The target is a DNA-packaging protein from Lactobacillaceae. Its binding site spans helices and loops, mixing acidic side chains with hydrophobic ones and an exposed lysine.

Target sequence: MTDLLNEEQFATLKNYCKIDQSFDDDVLKQLVDSGSMEIARAIDTDLTPAELIKDSRFFVALMKYVEEDYYYRGTGSEVMRFPLQNTTVVNVINQLRTELGSDEQ

The starting antibody Fv: VH: EVQLVQSGAEVKKPGESLNISCKASGYTFTDHDIAWVRQLPGKGLEWMGIIYFFDNDIRYSPSFQGQVTISADKSISTAYLQWRSLKASDSAVYYCARFKPPRWDLDLWGRGTLVTVSS VL: QSVLTQPPSVSGAPGQRVTISCAGSSSNSIKFNYVYWYQQLPGTAPKLLIYGNNKRPSGVPDRFSGSKSGTSASLAITGLQAEDEADYYCQSLDVSLDLRMVFGTGTKVTVL

Backbone model:
Amino acid sequence: MTDLLNEEQFATLKNYCKIDQSFDDDVLKQLVDSGSMEIARAIDTDLTPAELIKDSRFFVALMKYVEEDYYYRGTGSEVMRFPLQNTTVVNVINQLRTELGSDEQ
Amino acid sequence: EVQLVQSGAEVKKPGESLNISCKASGYTFTDHDIAWVRQLPGKGLEWMGIIYFFDNDIRYSPSFQGQVTISADKSISTAYLQWRSLKASDSAVYYCARFKPPRWDLDLWGRGTLVTVSS
Amino acid sequence: QSVLTQPPSVSGAPGQRVTISCAGSSSNSIKFNYVYWYQQLPGTAPKLLIYGNNKRPSGVPDRFSGSKSGTSASLAITGLQAEDEADYYCQSLDVSLDLRMVFGTGTKVTVL
């Protein structure tokens, strides 16, 4: 499995999630892979995460997505969590959709 | 005016070093990334490599890995393409062009730098 | 090293339609999700002509159109004009471990 995030980006993700241990690194990498695909597909079904990961807005959306999945994974919550409905994630998705078409006539 | 201004034509001898530049004006340099493209005389376009300003990552085409060095100085909005030791086969026009993922189109090109390497 | 094949040349009389194909030769790593086209007039830098398979930037006439089907893309020029005489390049991505830009082999359009 090819890592989507380089070492610096993965460290940034862990800091963002306030994770100071390595026990969940493999879980985090799986959440990155699944979350990045979910966000990419929502922007355009023909895009891959690799095409998007150099955009800082996509990376921020991914970190928010992974944070929500990490802290609510495997539990029944009284509040349903829908990471693709997170306001920041939705705003980034909409912004990137617009930019893919922004130079039309 | 939004443009990429490349350094002027160069006439060099084999074995000499060279540093050519590409200066952005009219836009925020680090909001886009820079690709370098070679065009040999009478031939097509060849991608040489990319510098990403998001994470300062540099990626080379396999044909150019170890042959050139890509770099930038963000404080003066300038990208560079460098050779330590030129060969006659390096005679070409070298373009810089910008793009911004997730769009991979090269929407702004420099005018090119002609490099002539002759004995 | 290019794996995007274009015909070396096409020609047409003024007012005619010409098409330029762009096809991946055999690699599964080349992704035809988005194909880009460039026009290079003699002695000048390339200029973006088509992005996102079929979209035109501002200032590009509507007689230029792009399309994509599977691993093949096409640029059409209708109403051919003398000023369209140029070299045309497609470009896409190689989606291997390190994304790489891949240009087509180039097509010279001659107006008769």

All structures and binding effects here came from computation rather than experiment. Numbering is sequential along each chain. Binder residues are marked VH or VL, and unmarked residues are the target's.

## Step 1: VL I30G

The VL I30G variant's predicted affinity stayed level with the starting design's. Neither side chain at this CDR-L1 position held a steady target contact, although VL Leu93 lost touch with Glu51. The start remained the working design.

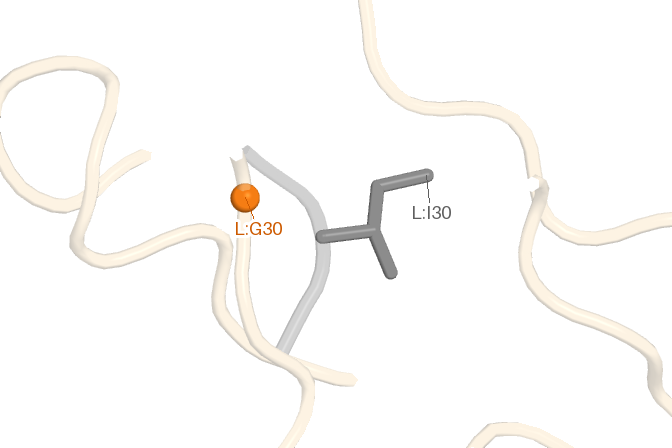
VL I30G, with no target residue close enough to draw; close-ups show old side chains in gray, new ones in orange and target residues in blue. Throughout, dashed lines are the polar contacts of just the one model drawn; only those that persist from model to model count as bonds in the text.

## Step 2: VH P101A + VL K31A

For target binding, VH P101A + VL K31A was predicted to be detrimental. In CDR-H3, alanine only grazed Glu51, Lys54 and Asp55, as proline had. VL Lys31, however, had made a salt bridge with Glu51 and a hydrogen bond to the Asp46 backbone. Losing these without replacement may explain the decline, but the two substitutions cannot be separated.

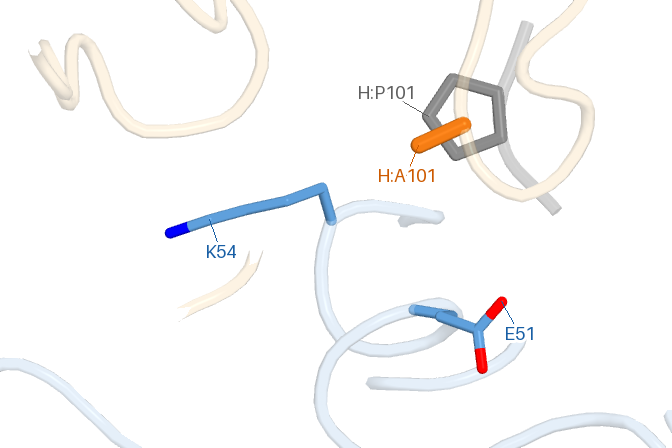
VH P101A beside target Glu51 and Lys54.

## Step 3: VH F54R

In the model, VH F54R appeared to compromise binding. The CDR-H2 phenylalanine had rested against Lys54, Ser56 and Phe59. Arginine kept only Ser56, and the pose shifted. A positive charge probably made a poor substitute for a nonpolar ring between a lysine and a phenylalanine.

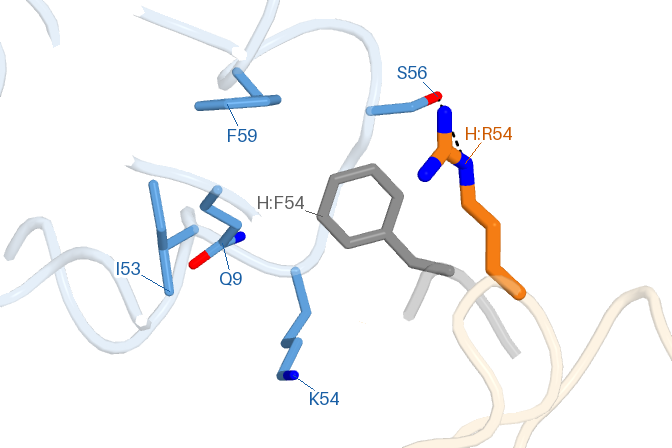
VH F54R with target Lys54, Ser56 and Phe59.

## Step 4: VH P102I

Introducing VH P102I left computed affinity about the same. The CDR-H3 proline had touched Leu52, Leu96 and Leu100, while isoleucine reached only Leu100. A new salt bridge from VH Lys100 to Glu99 may have offset the loss. The working design kept its proline.

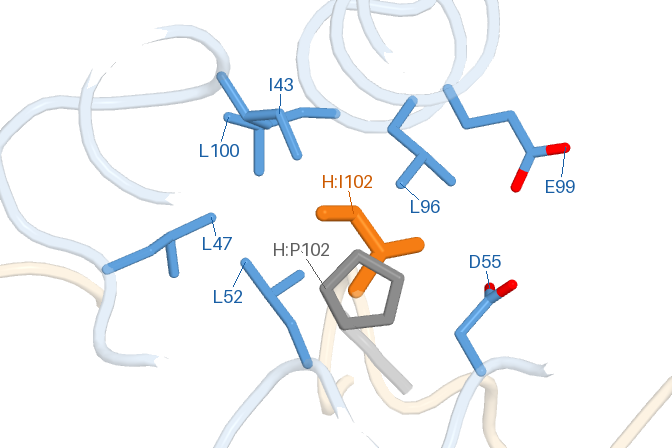
VH P102I among target Leu52, Leu96 and Leu100.

## Step 5: VH W104F

The VH W104F variant's expected affinity matched the working design's. Phenylalanine preserved this CDR-H3 position's contact with Glu51 and added Leu47, while VH Asp55 lost its hydrogen bond to Asn6. Either aromatic seemed acceptable, and tryptophan stayed.

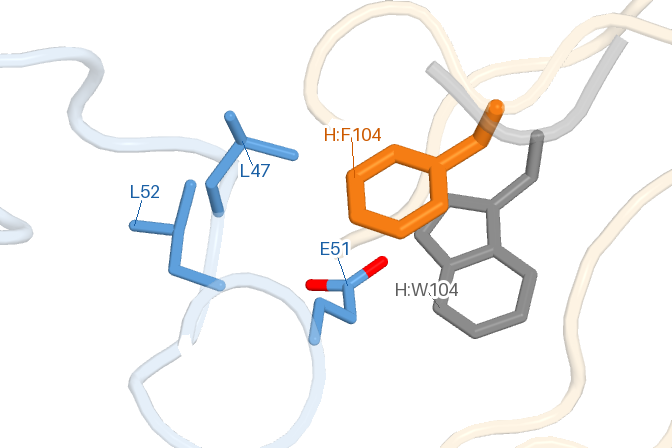
VH W104F near target Leu47 and Glu51.

## Step 6: VH R103E

VH R103E was predicted to be severely detrimental to binding. The CDR-H3 arginine had lain against Leu100, but with glutamate the complex could not be modelled reliably. Repulsion from nearby Glu99 and Asp103 is a plausible cause, though there were no trustworthy new contacts to check.

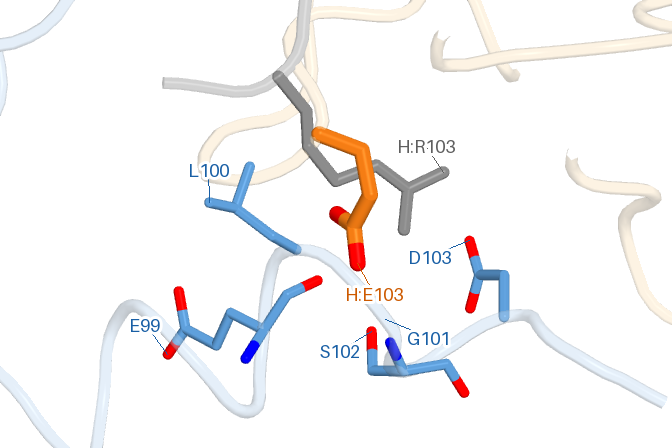
VH R103E, laid onto the earlier design's pose, near target Glu99, Leu100 and Asp103.

## Step 7: VL K31I + N33H

Computationally, VL K31I + N33H appeared neutral. Isoleucine gave up the lysine's bonds to Asp46 and Glu51. Histidine retained the asparagine's hydrogen bond to the Asp46 backbone, added one to Glu51 and touched Leu47. One CDR-L1 position may thus have covered for the other. Neither substitution was kept.

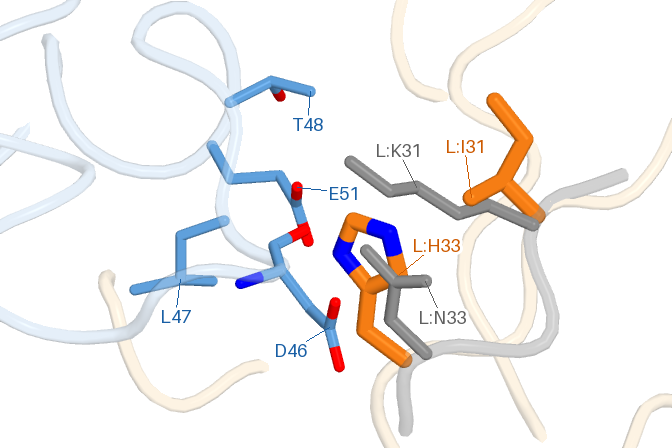
VL K31I + N33H with target Asp46, Leu47 and Glu51.

## Step 8: VL Y34K

Introducing VL Y34K raised predicted affinity. The CDR-L1 tyrosine had hydrogen-bonded to Asp44 and leaned on Leu47. Lysine instead bonded to the Asp46 backbone and formed a salt bridge with Glu51. A flexible cation probably suited this acidic patch well enough to outweigh some lost packing, including VH Pro102 against Leu52. This became the working design.

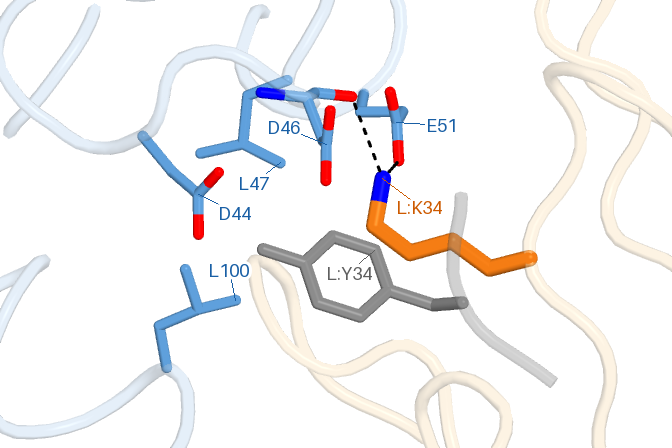
VL Y34K among target Asp44, Asp46, Leu47 and Glu51.

## Step 9: VH F99H + VL K31G

The VH F99H + VL K31G variant's modelled affinity rose above the working design's. Neither position contacted the target steadily before or after, since VL Lys31 had already let go in the Y34K design. VL Lys34 traded its bonds to Asp46 and Glu51 for a salt bridge with Asp44, and VL Leu93 returned to Glu51. The benefit seemed indirect and could not be assigned to either substitution. Both were carried forward.

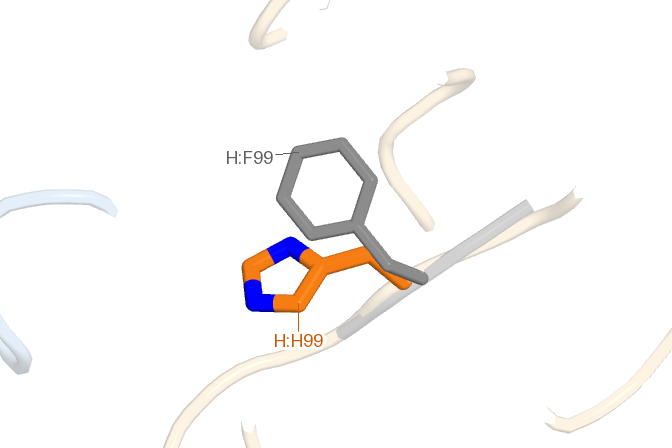
VH F99H, with no target residue close enough to draw.

## Step 10: VH F54L

As far as predicted binding went, VH F54L was detrimental. Leucine touched Lys54, Ser56 and Phe59 just as phenylalanine had, so the contacts alone did not explain the drop. A broad, flat ring may fit this surface more closely than a branched chain.

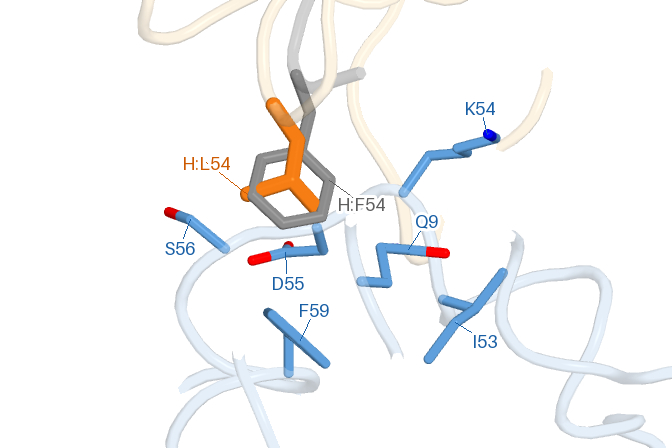
VH F54L against target Lys54, Ser56 and Phe59.

## Step 11: VH D55W

VH D55W appeared to weaken binding in the model. The CDR-H2 aspartate had formed a salt bridge with Lys54. Tryptophan bonded to that residue's backbone and settled against Lys54, Ser56 and Phe59, while the pose shifted and VH Phe54 lost Lys54 and Phe59. The new ring seemed to displace its neighbor while also sacrificing a charge pair.

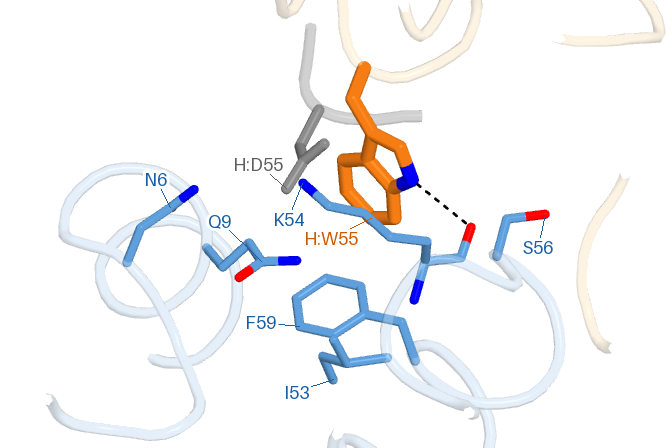
VH D55W near target Lys54, Ser56 and Phe59.

## Step 12: VL L97Y

Introducing VL L97Y lowered expected affinity. The CDR-L3 leucine had no steady target contact, whereas tyrosine reached Thr2, and VL Lys34 gained contacts with Asp46 and Leu47. These additions left the decline unexplained.

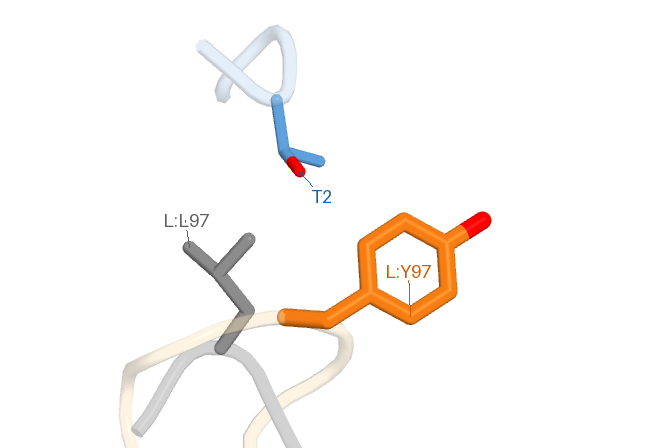
VL L97Y beside target Thr2.

## Step 13: VH F54H

The VH F54H variant's predicted affinity sank far below the working design's. Histidine hydrogen-bonded to the Lys54 backbone, but of phenylalanine's packing partners it kept only Ser56. VH Arg103 also lost Leu100. Together with the arginine and leucine results, this suggested that the position needed a ring both large and nonpolar.

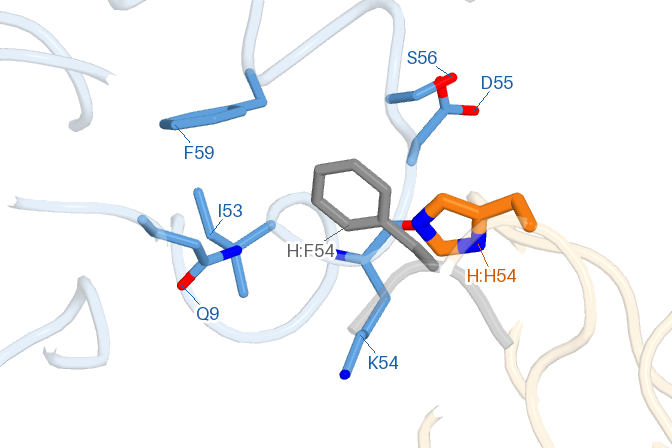
VH F54H with target Lys54, Ser56 and Phe59.

## Step 14: VL D98N

For binding, VL D98N was computed to be neutral. Neither aspartate nor asparagine at this CDR-L3 position engaged the target steadily, so the charge probably mattered little. The working design was unchanged.

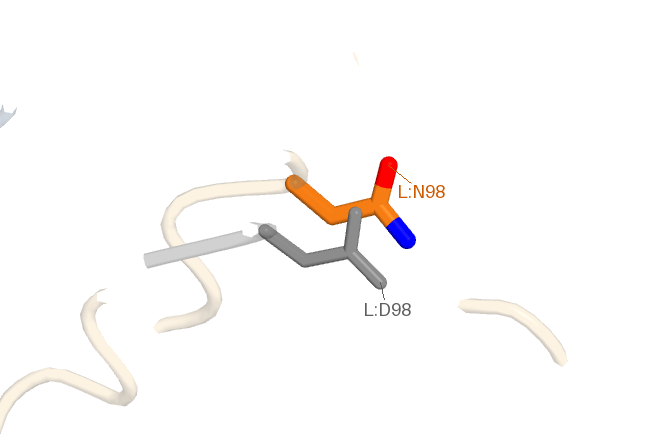
VL D98N, with no target residue close enough to draw.

## Step 15: VL N33R

In the prediction, VL N33R appeared to boost binding. By now the CDR-L1 asparagine had no steady target contact. Arginine hydrogen-bonded to the Asp46 backbone and formed a salt bridge with Glu51, probably helping by filling the role VL Lys34 had vacated. The substitution was kept.

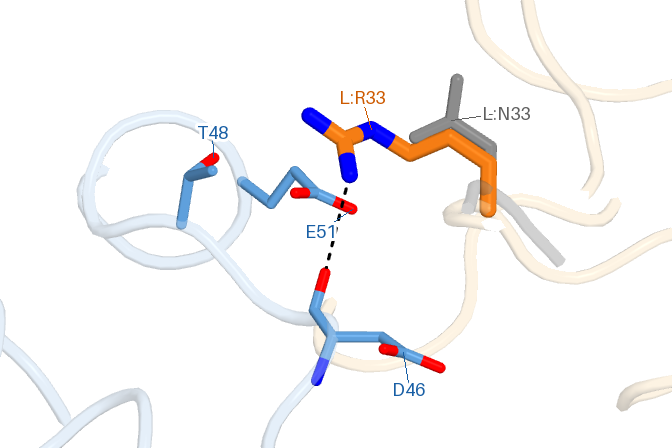
VL N33R with target Asp46, Thr48 and Glu51.

## What this target wants

The best design combined VH F99H with VL K31G + N33R + Y34K. It was predicted to bind far better than the start, with a confidently modelled interface.

Final sequence: VH: EVQLVQSGAEVKKPGESLNISCKASGYTFTDHDIAWVRQLPGKGLEWMGIIYFFDNDIRYSPSFQGQVTISADKSISTAYLQWRSLKASDSAVYYCARHKPPRWDLDLWGRGTLVTVSS VL: QSVLTQPPSVSGAPGQRVTISCAGSSSNSIGFRKVYWYQQLPGTAPKLLIYGNNKRPSGVPDRFSGSKSGTSASLAITGLQAEDEADYYCQSLDVSLDLRMVFGTGTKVTVL

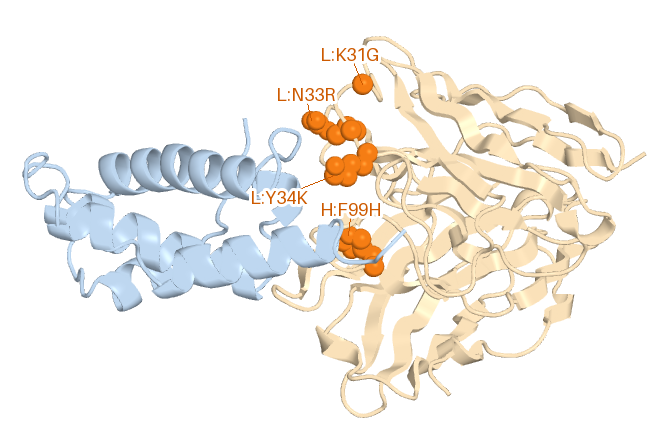
The final complex, with the target in pale blue, the binder in pale orange and side chains that differ from the start as orange spheres.

The predictions favor positive CDR-L1 side chains facing the acidic patch: VL Arg33 for Glu51 and the Asp46 backbone, and VL Lys34 for Asp44. Placement seemed to count for more than total charge, as VL Lys31 was dispensable once VL Lys34 was present.

In CDR-H2, they favor a large nonpolar aromatic at VH 54 against Lys54, Ser56 and Phe59, with VH Asp55 and VH Asp57 pairing with Lys54. In CDR-H3, they favor keeping VH Arg103 against Leu100, while accepting proline or isoleucine at VH 102 and tryptophan or phenylalanine at VH 104.

The changes to avoid, on these predictions, are an acid at VH 103, a polar or aliphatic replacement for VH Phe54, a bulky ring in place of VH Asp55, and tyrosine at VL 97, where extra contacts came with weaker modelled binding.